Q: How does a binder grip a helical surface where greasy side chains sit among acidic and basic ones? The target is a Spo0E-like sporulation regulatory protein from the Rhizobium/Agrobacterium group, and the binder is a nanobody, numbered sequentially rather than by antibody convention.

Target: MNPPAPRDTAPTPVAVTQHVELLRQEIEELLDSKFRAYGSANLNAAEVARLDSEIERLNAIIARYRTLGLLG

Starting binder: QVKLEESGGGLVQAGGSLRLSCAASERTFNNYAVAWFRQAPGAEREFVAVIRATDDRKYYADSVKGRFTISRDNAKVTVYLQMNNLKREDTAVYFCAVFVPLGADDDADELEYWGQGTQVTVSS

Modelled complex:
Amino acid sequence: MNPPAPRDTAPTPVAVTQHVELLRQEIEELLDSKFRAYGSANLNAAEVARLDSEIERLNAIIARYRTLGLLG
Amino acid sequence: QVKLEESGGGLVQAGGSLRLSCAASERTFNNYAVAWFRQAPGAEREFVAVIRATDDRKYYADSVKGRFTISRDNAKVTVYLQMNNLKREDTAVYFCAVFVPLGADDDADELEYWGQGTQVTVSS
């Protein structure tokens, strides 16, 4: 793990845009899973909490890009 | 900031129908999942229905399937809940909510935005 390599692997504007789009798609699927869980007769509160935590984690990645000025 | 306004609530007799509307201030509303929840006195808020943005996939609570229909009109920036064959058990304050990825919208500062609610009362 040579420190100079991270500079060469820094995300480009195109790579950031593509990553954000994949994260948005994943968040949509997690929300779908959450809403499907709500609609089921056997609601699992722990599963909903787990899905919420994952959604929050993915949102934080997108928010980090915004804070760093990489979204646009 | 997504601002939501519910309307269409009221008093209706059992077997009747109402249509609730959830109108938004921002067209980015059209890009997000929108759900209806309800809360009866002394009860926890419960899920009613949701419509996804990407493919308009819909999910319903078992208690309302076949009676309620959620729909979206992007030109009007509005989501509707058509409620048919209303029962006394449907009496509640109905809330719409929009689910927004925090980092995906420059104007968003929350993951969820909720309306103020609209009262639906079903008399027997």

A: Generally, it must cover the greasy groups without burying charges unpaired. Every structure and effect described here is computed, not measured.

Q: Are the binder edits T54L, F99Y and A104V together a gain or a loss for binding?

A: A predicted loss. Originally, the binder's T54 rests against target E28, its F99 meets target F35, and its A104 makes a backbone hydrogen bond to target R24. The variant cannot be placed reliably, and no single edit can be blamed.

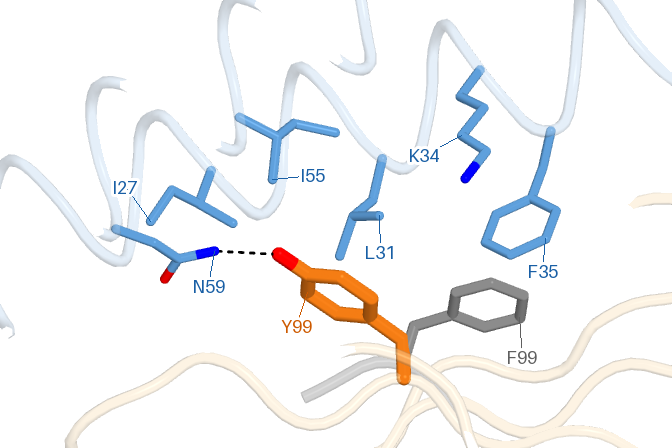
F99Y near target L31, K34 and F35, with the old side chain gray, the new one orange and target residues blue. The close-ups each come from a single predicted structure, whose polar contacts are dashed; a bond that most other predictions lack is treated as absent in the text.

Q: Is F99N better, worse or the same as the starting design?

A: Worse, by prediction, with no dependable bound arrangement. A small polar amide in CDR3 probably cannot replace the ring that lies against target F35.

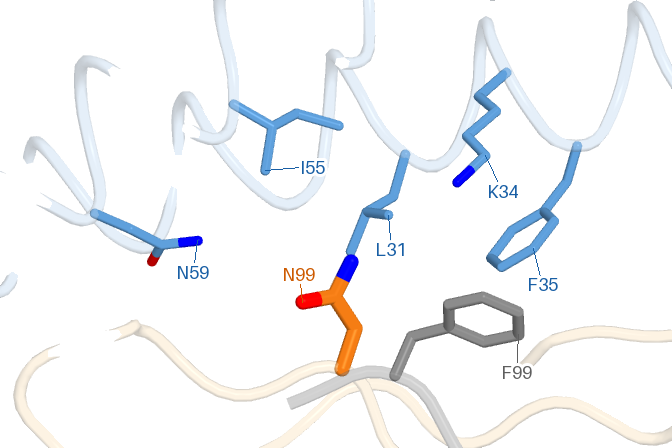
F99N near target L31, K34 and F35.

Q: How does R52M affect the bound state?

A: It is predicted to be stabilised, and this variant becomes the current lead. In CDR2, arginine forms salt bridges with target E29 and D32. Methionine gives those up but stays against D32 and reaches target L31, while binder A35, P101 and L102 gain packing. Covering leucine may be worth more than ion pairs that compete with water.

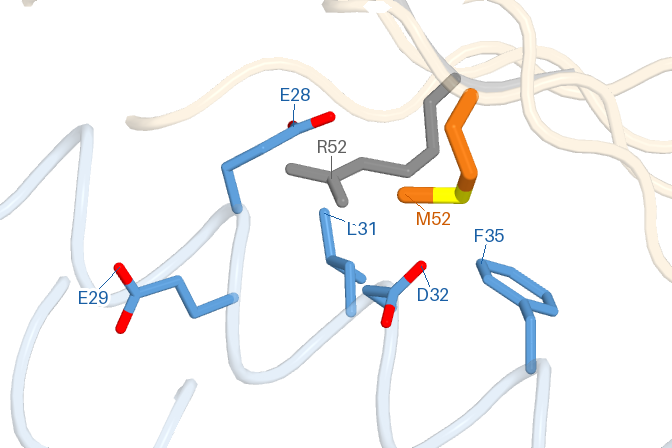
R52M near target E29, L31 and D32.

Q: Does adding V50Q make a better binder than the current lead?

A: No, it is expected to be far poorer. Valine in CDR2 sits against target F35, whereas the glutamine variant finds no convincing fit. A longer, polar side chain plausibly suits that aromatic surface badly.

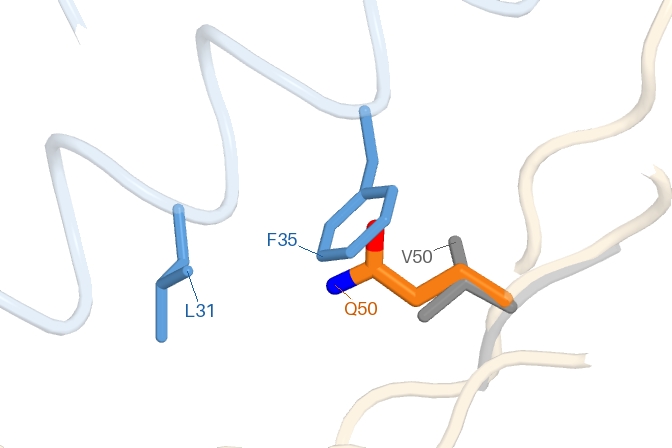
V50Q laid onto the earlier design's pose, near target L31 and F35.

Q: I need a binder at least as good as the current lead. Does Y59K clear that bar?

A: No, its predicted binding falls short. The CDR2 tyrosine hydrogen-bonds to target D32 and lies against D32, F35 and R36. Lysine forms a salt bridge with D32, but loses F35 and brings positive charge close to R36, which may outweigh the new pairing.

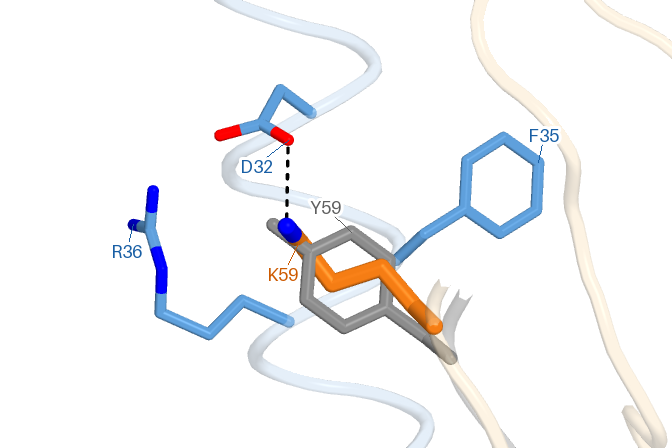
Y59K near target D32, F35 and R36.

Q: Is A104Y a gain or a loss?

A: Seemingly neither; the prediction is a wash, and the edit is not kept. Alanine in CDR3 only grazes target R24. Tyrosine makes fuller contact with it, to no evident benefit.

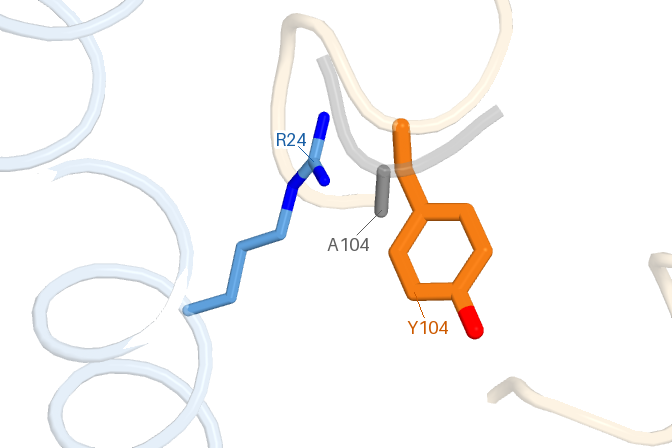
A104Y near target R24.

Q: Is the combination of A33P, A104Y and A108W better, worse or the same?

A: Better in the model, and all three enter the current lead. In CDR1, P33 brushes target L31, where alanine had no lasting contact. Binder Y104 now meets target V20, while W108 loses alanine's backbone hydrogen bond to target R66 and has no steady partner. New backbone bonds link binder P101 and L102 to target R24, and binder G103 to R66. CDR3 may be settling differently, but no edit earns the credit alone.

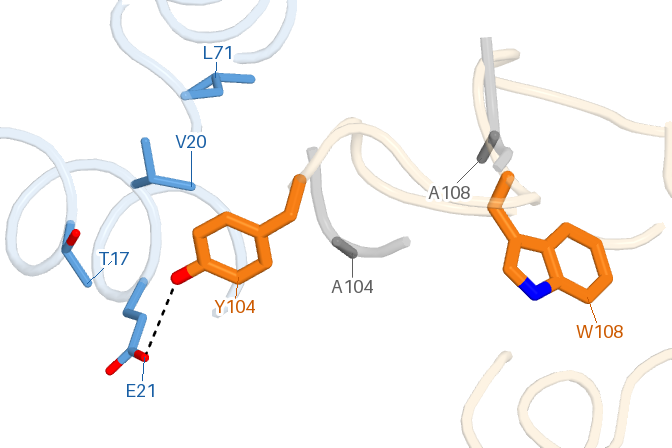
A104Y and A108W near target T17, V20, E21 and L71, with the old binder laid onto the new pose.

Q: What does L102I do to the bound state?

A: It is modelled as destabilised. This CDR3 leucine touches target N59, I62 and A63, with backbone hydrogen bonds to target R24 and N59. Isoleucine keeps only the N59 contacts. The two are equally large, so branching closer to the backbone probably spoils the fit.

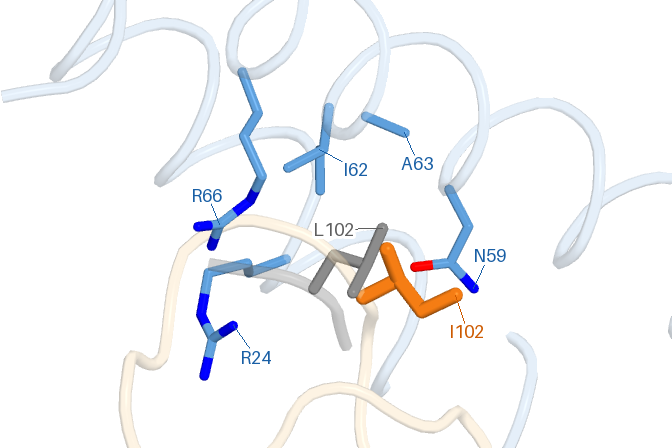
L102I near target R24, N59, I62 and A63.

Q: Is the variant with N31L, F99L and G103K a better binder?

A: No, it is predicted to be much poorer. In the current lead, binder N31 has no stable contact, F99 covers target L31 and F35, and the binder's G103 backbone bonds to target R66. The variant has no trustworthy placement. Losing the ring may contribute, but the edits cannot be separated.

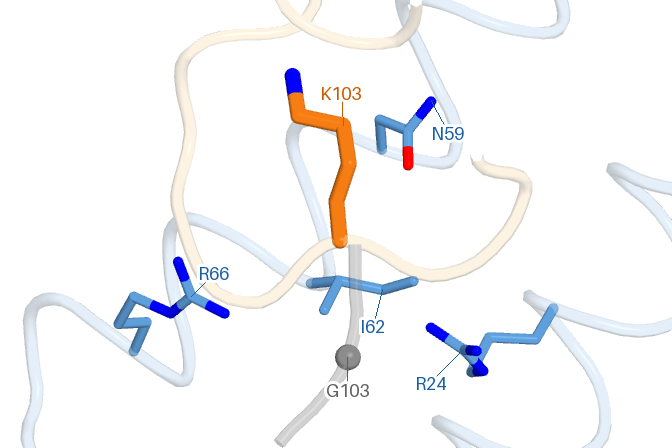
G103K laid onto the earlier design's pose, near target R24, I62 and R66.

Q: Does G103R at least match the current lead?

A: No, it falls short in the prediction. Glycine's backbone bond to target R66 disappears, and the new arginine lies against target R24. Repulsion between the positive charges is a likely cost, and the loop may also miss glycine's flexibility.

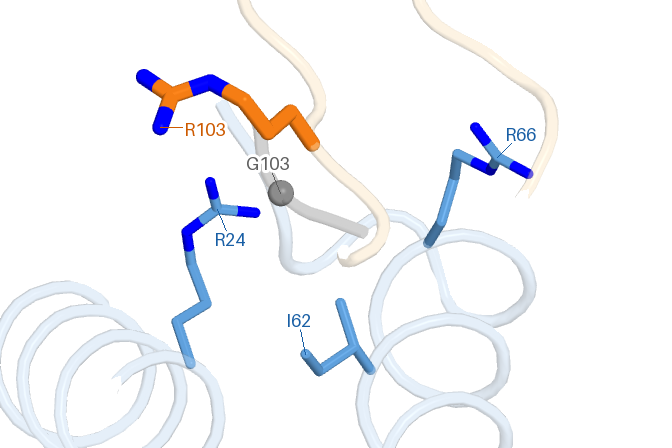
G103R near target R24, I62 and R66.

Q: Is Y59L a gain or a loss for binding?

A: A computed loss. Leucine still touches target D32, F35 and R36, but cannot make tyrosine's hydrogen bond to D32. Hydrogen bonds to target G39 and R24 vanish elsewhere too. Together with Y59K, this suggests the position needs both a broad packing surface and a polar tip.

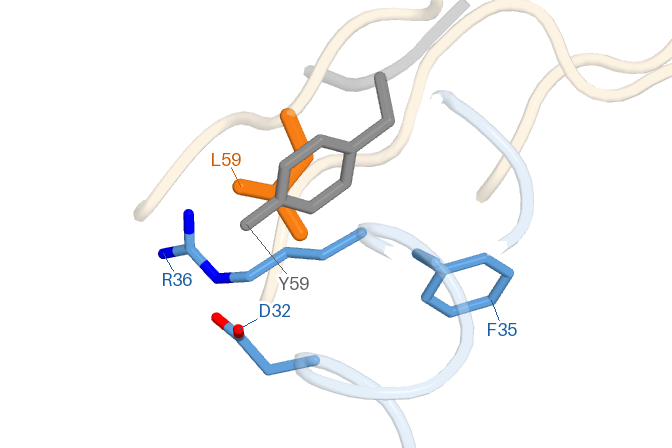
Y59L near target D32, F35 and R36.

Q: Is V50I better, worse or the same?

A: Predicted to be worse. Isoleucine meets target F35 as valine does, but binder A35 loses its contact with that ring, and CDR3 loses backbone bonds to target R24. As glutamine also fares badly, space here may be tight.

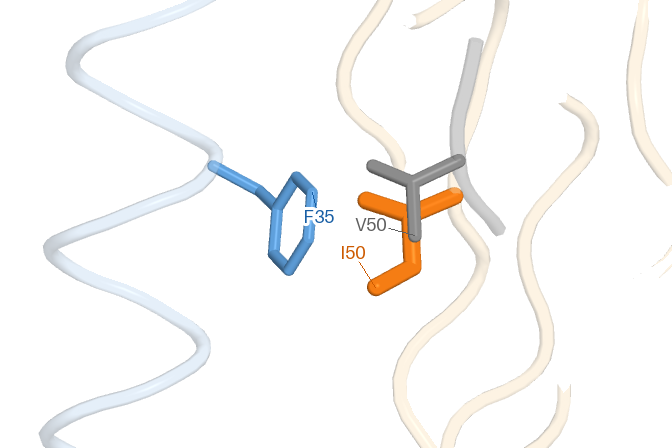
V50I near target F35.

Q: How would you characterise the impact of P101I on the bound state?

A: It is predicted to be greatly stabilised, and the edit joins the current lead. Proline in CDR3 touches target R24 and I27; isoleucine keeps both and extends to target E28 and L31. Binder P33 also settles against L31, and binder R57 gains a salt bridge with target E29. The broader packing apparently outweighs the backbone hydrogen bonds lost at binder positions 101 to 103.

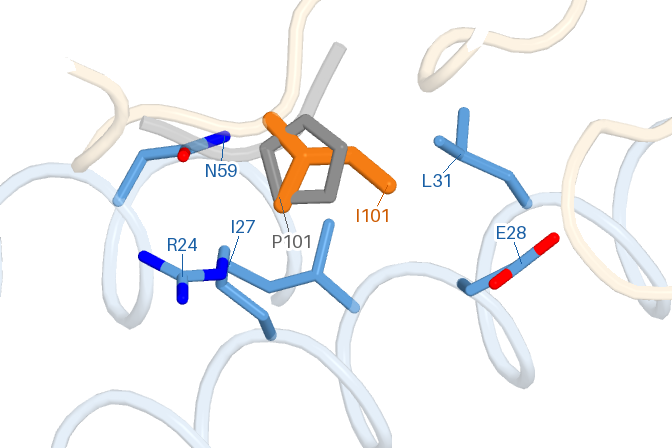
P101I near target R24, I27, E28 and L31.

Q: Is the Y104I version a better binder than that?

A: No, it is expected to be poorer. Tyrosine now rests on target R24 and makes a backbone bond to target R66, whereas isoleucine holds no consistent contact. A flat ring may suit arginine's flat charged group better than a branched chain does.

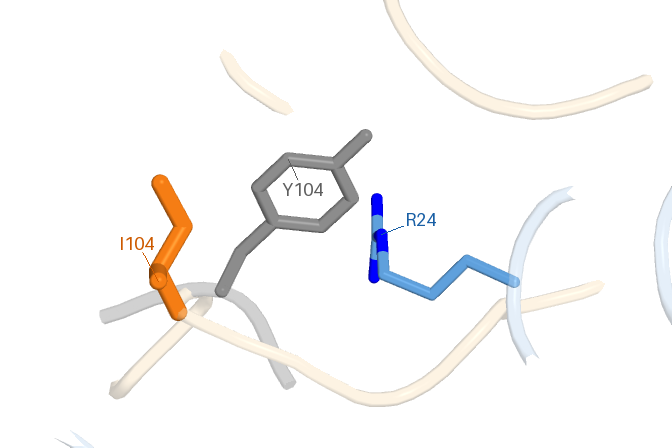
Y104I near target R24.

Q: Do M52R, Y59E and V100Q together clear the bar set by the current lead?

A: No, modelled binding falls short. Arginine forms salt bridges with target E28 and D32 but gives up methionine's contact with target L31. Glutamate loses tyrosine's hydrogen bond and packing, scarcely reaching the like-charged D32. Binder position 100 only skims target N59 either way. Lost nonpolar contact would fit the earlier results, though no edit is isolated here.

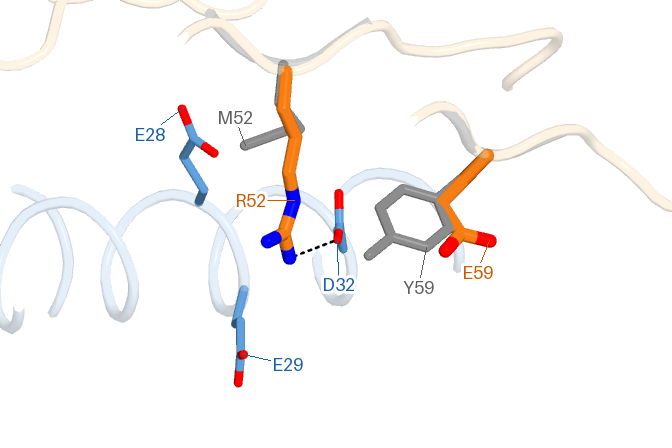
M52R and Y59E near target E28, E29 and D32, with the old binder laid onto the new pose.

Q: Is Y104P a gain or a loss?

A: A loss, as modelled. Proline gives up tyrosine's contacts with target R24 and R66 and merely brushes target L71 and G72. As with Y104I, binder I101 and L102 gain backbone bonds to R24, which seemingly cannot make up for the ring.

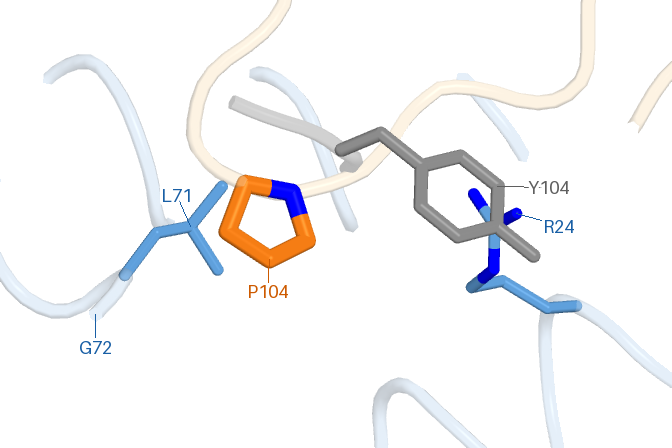
Y104P near target R24, L71 and G72.

Q: Which design comes out best overall?

A: The one carrying A33P, R52M, P101I, A104Y and A108W. It is predicted to bind far better than the start, with a confidently modelled interface.

Final binder: QVKLEESGGGLVQAGGSLRLSCAASERTFNNYPVAWFRQAPGAEREFVAVIMATDDRKYYADSVKGRFTISRDNAKVTVYLQMNNLKREDTAVYFCAVFVILGYDDDWDELEYWGQGTQVTVSS

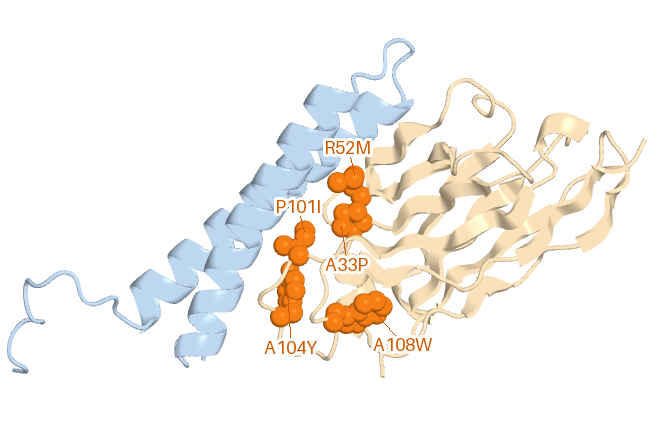
The whole final complex, with the target pale blue, the binder pale orange and side chains that differ from the start as orange spheres.

Q: What does this target want from a binder?

A: The predictions favor well-fitted nonpolar cover over target I27, L31 and F35. The binder's I101 and M52 have the clearest support, since each helps as a lone edit. Around target F35, the favored binder residues are a compact valine at 50, phenylalanine at 99 and tyrosine at 59, which also hydrogen-bonds to target D32. Framework F37 and F47 complete that patch, and binder R57 pairs with target E29 and D32, though these three are never varied.

Toward target R24, N59 and R66, the predictions favor leucine at binder position 102, glycine at 103 and, in the final setting, tyrosine at 104. They disfavor polar replacements at binder positions 50 and 99, added positive charge beside target R24 or R36, and even small shape changes at 50 or 102. Above all, they weigh against trading close packing for an extra salt bridge or backbone hydrogen bond.